Interviewer: The target is a bacterial polymerase beta nucleotidyltransferase domain-containing protein.

Its sequence is: MPYGLTDKTLAAITLAISQQPKITKAILYGSRAKGNYHTGSDIDLTLIGDDLTVKDLFQLEEAIDALYLPYLFDLSIYTQLTNPELQSHIDRHGITLFTR

The starting minibinder is: SAEARKARAVALVEAAFDPNLSPEERERVRKEIEEFIKARREEAKRTESEEEAVELLRLARYFKLVLRNVFGEYDPKVREAVREKVLAYLARLQ

Here is the predicted structure of the unmutated complex.
């Protein structure tokens, strides 16, 4: 169970991301990427793509809502992150779940 | 109750986007939103219904979106888009 998630769950998340044409990469970070997660840990994802806006984020959020998964997703756009320590963590420990 | 939770949620979102809050009022609202999120996460752990747990976590996620986009960055267009999205979601809750 990679990152504490079933292969079915990962495939569903990856498929939802792949259907958003402006997204070119999605990176898992946080405890699930570091390996220090627990059952209730969030799914932290940051998105890279062509001129992504908050409207693009909302489209992915709606697609993830449709999966009906019992996880709290924390979704962000990588270029809009302002915390250098968070960006460094993502750069060092992030796991690419999807790339186009 | 679900009705009381919905009314509280709407009030918190409206307060979060009020441009006239003092810094003290903004900090109080931020803390209330953080507690609202925490309460939903704890309810989701305790409920026997997977369906209810999913809905509680979805509500918490929308409030994390408010927290990230209202109290950290002041782009008016992004803030308005977040406000519209979250209020529309809350209006659909049953």
């Amino acid at each position: 169970m990679p990152y504490g998630l079933t292969d079915k769950t990962l495939a569903a998340i990856t498929l939802a991301i792949s259907q958003q044409p402006k997204i070119t990469k999605a990176i898992l970070y946080g405890s699930r990427a570091k390996g220090n997660y627990h059952t209730g840990s969030d799914i932290d994802l940051t998105l890279i793509g062509d001129d992504l806006t908050v409207k693009d984020l909302f489209q992915l959020e709606e697609a993830i809502d449709a999966l009906y998964l019992p996880y709290l997703f924390d979704l962000s756009i990588y270029t809009q992150l302002t915390n250098p320590e968070l960006q460094s963590h993502i750069d060092r420990h992030g796991i690419t779940l999807f790339t186009r | 109750s679900a009705e009381a939770r919905k009314a509280r949620a709407v009030a918190l979102v409206e307060a979060a986007f009020d441009p006239n809050l003092s810094p003290e009022e903004r900090e109080r609202v931020r803390k209330e939103i953080e507690e609202f999120i925490k309460a939903r996460r704890e309810e989701a752990k305790r409920t026997e219904s997977e369906e209810e747990a999913v809905e509680l976590l979805r509500l918490a996620r929308y409030f994390k979106l408010v927290l990230r986009n209202v109290f950290g960055e002041y782009d008016p267009k992004v803030r308005e888009a977040v406000r519209e999205k979250v209020l529309a979601y809350l209006a659909r809750l049953q």

Every structure and binding outcome here is computed rather than measured.

How does the binder fare with Arg41→Lys in helix 2 and Arg58→Ala in helix 3?

Designer: It ranks worse than the start, which stays the running best. Binder Arg41 forms a salt bridge with target Asp42 and rests on Leu72, while Arg58 holds target Asp65 by both charge and a backbone hydrogen bond. The new design has no reliable placement, so weaker pairing with those acids is only an inference.

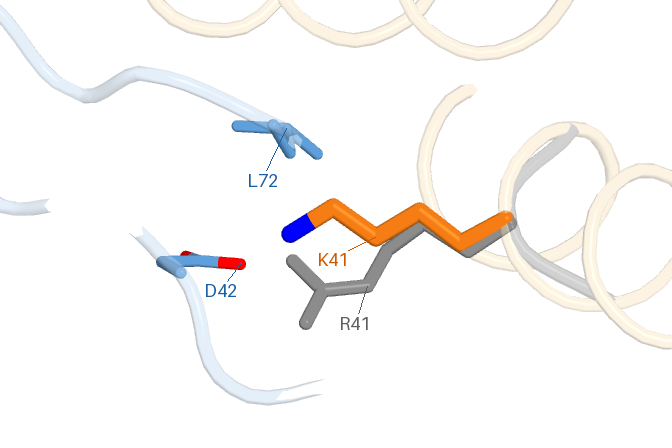
Arg41→Lys overlaid on the earlier pose, with the old side chain gray, the new one orange, and target Asp42 and Leu72 blue. In every panel, a dashed line is a polar contact in that particular model; the text follows the consensus of the predictions, so the two can differ.

Interviewer: What about Arg61→Lys with Leu65→Gln, both in helix 3?

Designer: That design scores below the start. Binder Arg61 bridges target Glu61 and Asp65 and lies against Phe73, and binder Leu65 meets target Phe58. Lysine has less reach than arginine, and glutamine is a polar partner for an aromatic ring. Either could hurt, but the new contacts are uncertain.

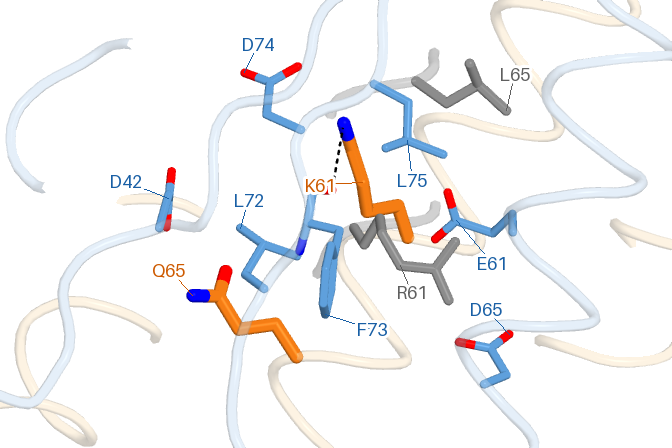
Arg61→Lys and Leu65→Gln, with target Glu61, Asp65 and Phe73.

Interviewer: And Val54→Phe with Arg58→Lys, on the same helix?

Designer: It underperforms the start in silico. Binder Val54 nestles against target Tyr68 and Pro70, where a phenyl ring may be too bulky, and lysine may not reproduce arginine's hold on target Asp65. With no dependable pose, both ideas are tentative.

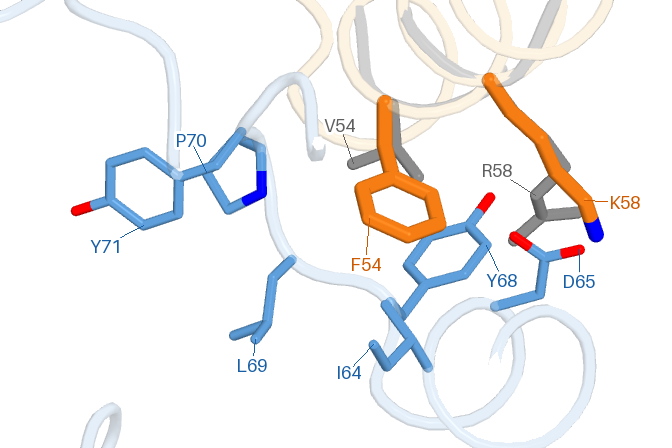
Val54→Phe and Arg58→Lys overlaid on the earlier pose, beside target Asp65, Tyr68 and Pro70.

Interviewer: What comes of Glu51→Ile and Lys64→Asn, also in helix 3?

Designer: The pair ranks worse than the start. Binder Glu51 leans on target Tyr68, and Lys64 pairs with target Asp42 and Asp74 while touching Leu72. The new arrangement is unresolved, but neutral asparagine cannot make salt bridges, which is a plausible cost.

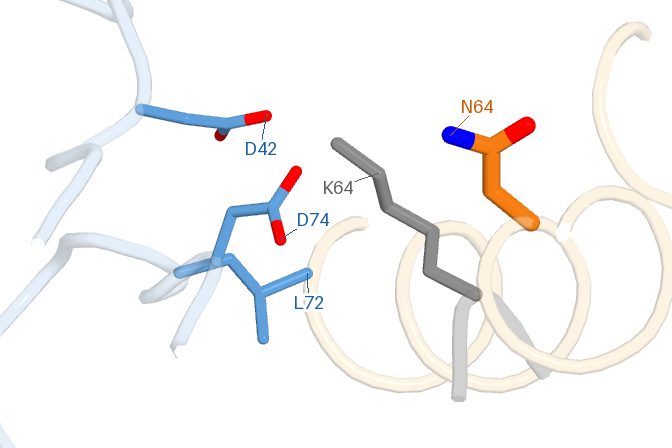
Lys64→Asn, with target Asp42, Leu72 and Asp74.

Interviewer: In helix 4, how do Val82→Leu and Lys85→Glu do?

Designer: They score below the start. Binder Val82 only grazes target Val54 and Phe58, whereas Lys85 lies on target Phe58 and pairs with Glu62. A glutamate there might repel that acid, though the modelled complex is too uncertain to show it.

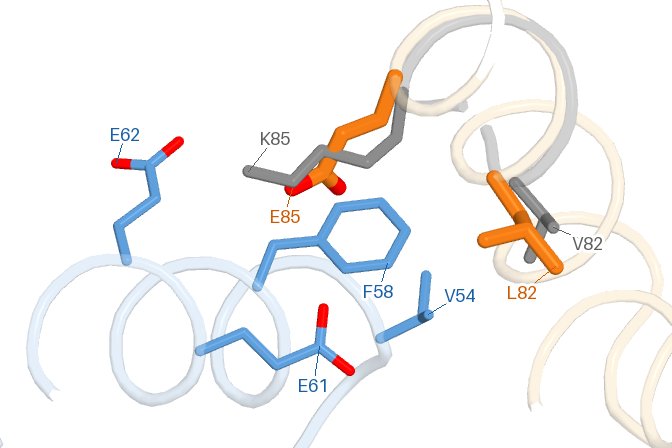
Val82→Leu and Lys85→Glu overlaid on the earlier pose, near target Val54, Phe58 and Glu62.

Interviewer: Suppose the swaps are Arg61→Tyr and Lys85→Ile?

Designer: This design also ranks worse than the start. It removes the positive charges that pair with target Glu61, Asp65 and Glu62, presumably leaving that acidic helix less well matched. Where the new side chains settle is unclear.

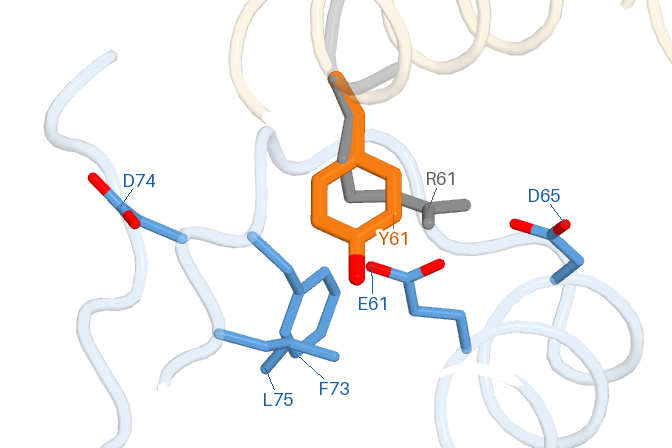
Arg61→Tyr overlaid on the earlier pose, with target Glu61, Asp65 and Phe73.

Interviewer: What does Leu57→Tyr do alone, in binder helix 3?

Designer: It underperforms the start in silico. The leucine fits against the target loop of Pro70, Tyr71 and Leu72. No trustworthy pose emerges for tyrosine, whose larger, polar-tipped ring may fit that surface poorly.

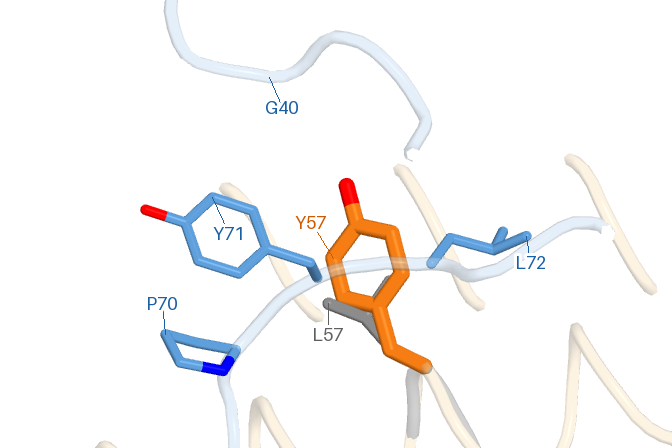
Leu57→Tyr overlaid on the earlier pose, by target Gly40, Pro70, Tyr71 and Leu72.

Interviewer: And Leu57→Met?

Designer: Methionine scores below the starting leucine too, and its contacts cannot be assigned. Since it is also hydrophobic, I infer that this target loop prefers leucine's compact, branched shape, and that greasiness alone is not enough.

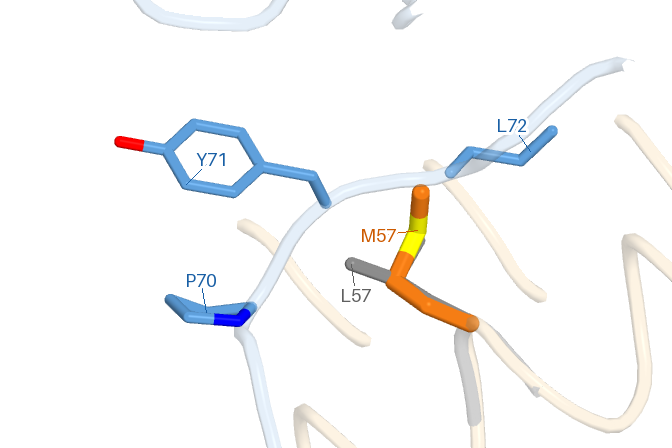
Leu57→Met overlaid on the earlier pose, by target Pro70, Tyr71 and Leu72.

Interviewer: How about the binder's Val54→Arg?

Designer: It ranks worse, so the start remains the running best. Valine's snug contact with target Tyr68 and Pro70 gives way to an uncertain placement. Together with the earlier phenylalanine design, this suggests a site suited to a small nonpolar side chain.

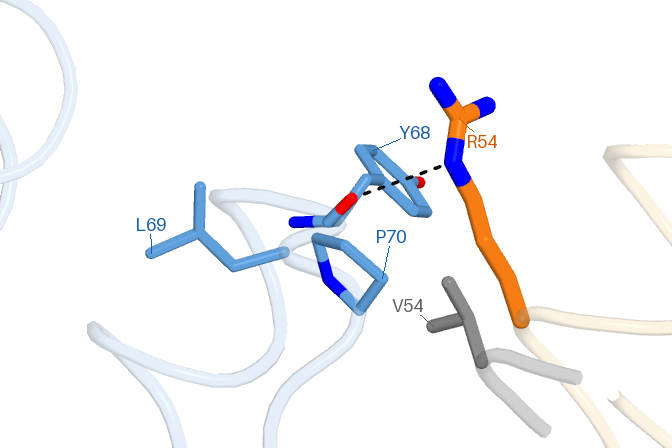
Val54→Arg, with target Tyr68, Leu69 and Pro70.

Interviewer: What happens with Lys85→Tyr?

Designer: That design ranks far better and becomes the running best. Lysine's salt bridge goes, but tyrosine lies against target Phe58, Glu61 and Glu62, hydrogen bonding to Glu62 and the Phe58 backbone. Binder Arg92 now pairs with target Glu62, and binder Arg58 reaches target Tyr68. The ring probably helps by covering more of the target helix while still offering a polar group.

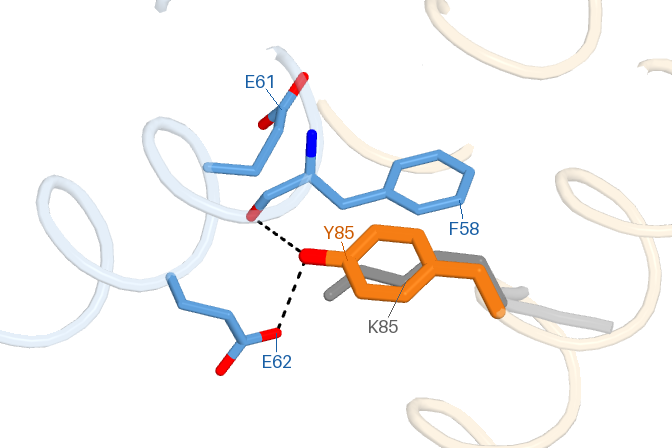
Lys85→Tyr, with target Phe58, Glu61 and Glu62.

Interviewer: With Tyr85 carried forward, what of Ile37→Met in helix 2, plus Lys64→Asn?

Designer: It scores below the running best. Binder Ile37 only brushes target Leu72, and methionine finds no lasting contact. Asn64 keeps a hydrogen bond to target Asp74 in place of lysine's salt bridges to Asp42 and Asp74. Binder Tyr62, Tyr85 and Arg92 also lose their polar links to target Glu62. Both designs containing Asn64 fall behind, hinting that the charge matters, though neither isolates it.

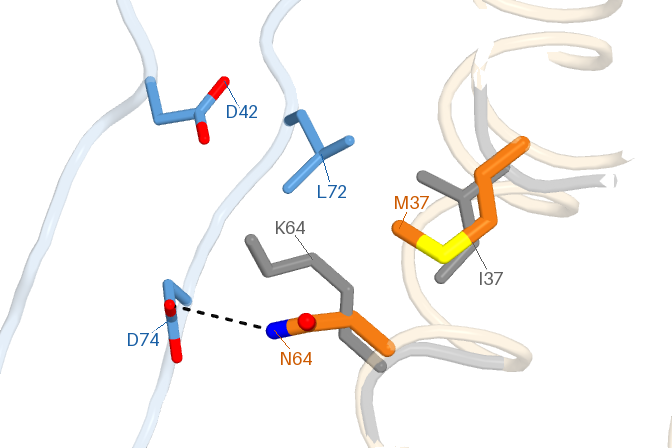
Lys64→Asn and Ile37→Met, with target Asp42, Leu72 and Asp74.

Interviewer: How does Arg58→Ala fare alongside Tyr62→Arg in helix 3?

Designer: The pair outperforms the running best in silico, and both swaps are kept. Ala58 gives up nearly all contact with target Asp65, but Arg62 makes salt bridges to target Glu62 and Asp65, where tyrosine made hydrogen bonds. Binder Arg61 gains contact with target Ile64 and a hydrogen bond to the Glu61 backbone, while binder Tyr85 loses its backbone bond to target Phe58. The positive charge may be better placed at 62, although the swaps cannot be credited separately.

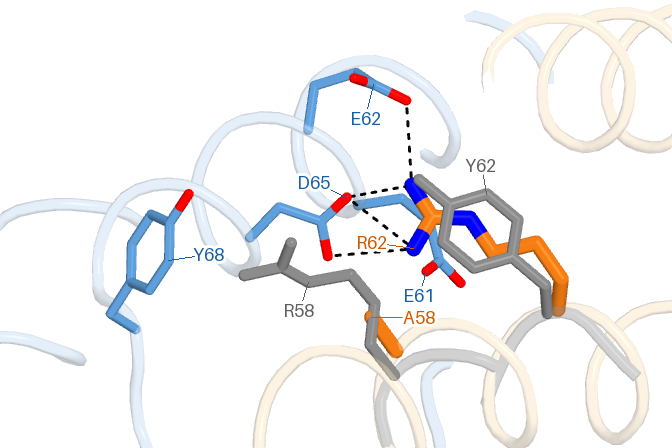
Tyr62→Arg and Arg58→Ala, with target Glu62, Asp65 and Tyr68.

Interviewer: What if Tyr85→Lys is applied to that design?

Designer: It ranks far worse, so Tyr85 stays. Without the ring against target Phe58, Glu61 and Glu62, and its hydrogen bond to Glu62, the binder has no convincing predicted position. Single swaps in both directions now favor tyrosine over lysine here.

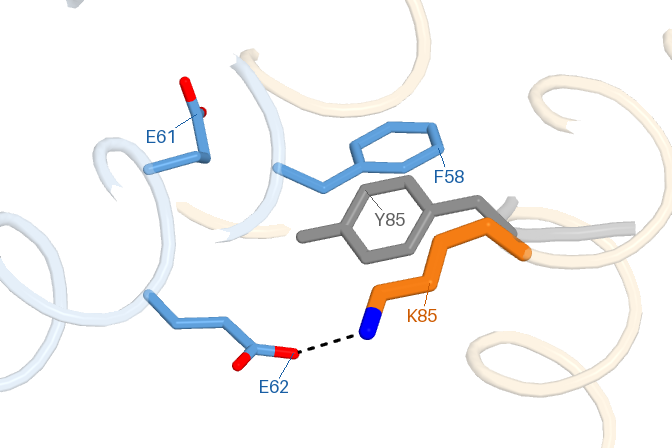
Tyr85→Lys, with target Phe58, Glu61 and Glu62.

Interviewer: And Arg61→Phe with Arg62→Lys?

Designer: That combination underperforms the running best in silico. Phe61 touches target Glu61, Phe73 and Leu75, but lacks arginine's salt bridges, backbone hydrogen bond and contact with target Ile64. Lys62 pairs with target Glu61 and Asp65 instead of Glu62 and Asp65, and binder Tyr85 adds a hydrogen bond to target Glu61. This reshuffling apparently does not replace what the arginines provide.

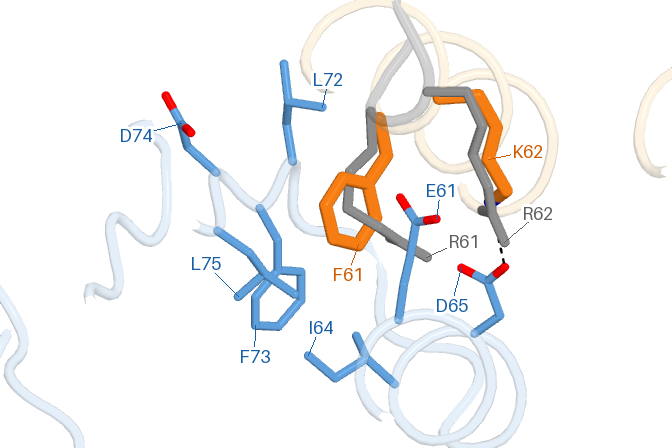
Arg61→Phe and Arg62→Lys, with target Glu61, Asp65, Phe73 and Leu75.

Interviewer: What about Lys45→Glu in helix 2 and Asn69→Tyr in helix 3?

Designer: This design scores above the running best and replaces it, with both swaps retained. Neither original residue has a stable contact with the target, nor does Glu45. Tyr69, however, settles against target Val54, Leu57 and Gln80 and hydrogen bonds to Gln80. Binder Tyr74, in a loop, also engages target Gln80, and binder Leu65 reaches target Glu61. The wider interface is a likely explanation, but Glu45 could contribute in ways the contacts don't reveal.

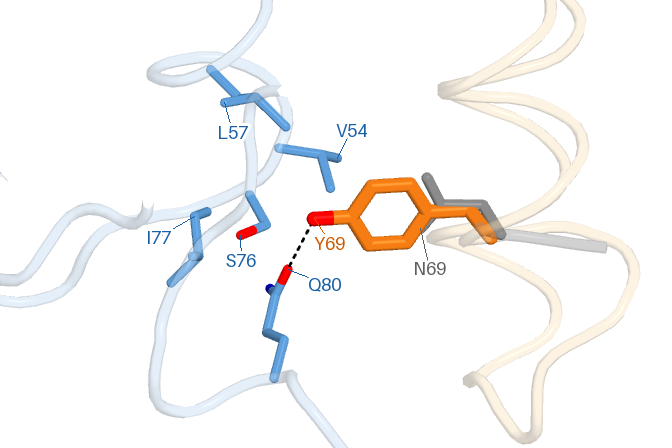
Asn69→Tyr, with target Val54, Leu57 and Gln80.

Interviewer: From there, how do Arg41→Asn and Arg61→Val fare?

Designer: They rank far worse, and neither is kept. Asn41 loses the salt bridge to target Asp42. Val61 touches target Glu61, Leu72 and Phe73, but cannot pair with Glu61 and Asp65 or make arginine's backbone hydrogen bond. Binder Val54, Glu55 and Leu65 also lose contacts with target Leu69, Tyr68 and Glu61, respectively. Removing both charges seems to loosen helix 3, though each swap's share is unknown.

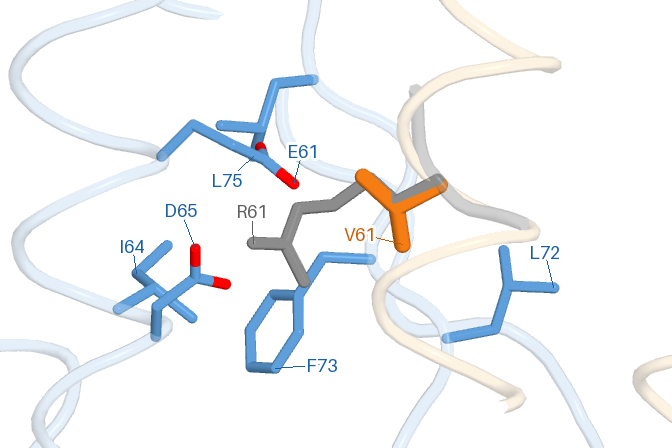
Arg61→Val, with target Glu61, Asp65, Leu72 and Phe73.

Interviewer: Which design comes out best overall?

Designer: The one carrying Lys45→Glu, Arg58→Ala, Tyr62→Arg, Asn69→Tyr and Lys85→Tyr, which ranks far better than the start and has a confidently predicted interface.

Its sequence is: SAEARKARAVALVEAAFDPNLSPEERERVRKEIEEFIKARREEAERTESEEEAVELLALARRFKLVLRYVFGEYDPKVREAVREYVLAYLARLQ

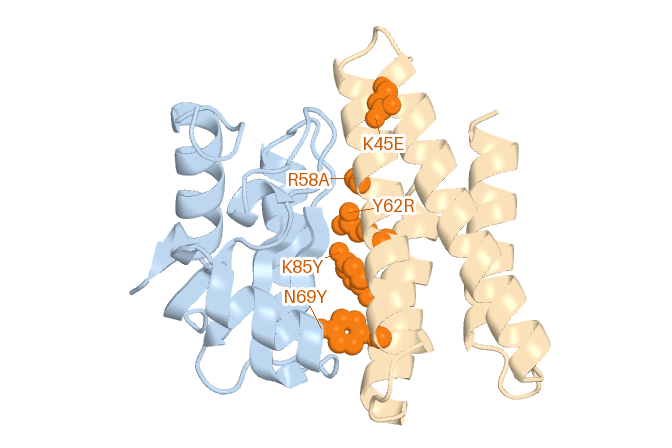
The whole final complex, with the target pale blue, the binder pale orange and the side chains that differ from the start as orange spheres.

Interviewer: So what does this target want from a binder?

Designer: The predictions favor long, positive side chains facing its acids. Binder Arg61, Arg62 and Arg92 cover Glu61, Glu62 and Asp65 on the target helix, while binder Arg41, Lys64 and Arg68 cover target Asp42 and Asp74. Position 58 can be alanine when 62 is arginine.

They also favor tyrosine where a ring can both pack and hydrogen bond. The clearest case is binder Tyr85, against target Phe58 and Glu62. Binder Tyr69, near target Gln80, has support only from a paired swap. Modest nonpolar side chains complete the fit, with binder Val54 and Leu57 on the target loop from Tyr68 to Leu72, and binder Leu65 on target Phe58.

What they disfavor in the binder is lysine at 85, large side chains at 54, and tyrosine or methionine at 57. On the less direct evidence of paired swaps, they also argue against replacing Arg41 or Arg61, even with lysine, and against removing the charge at 64.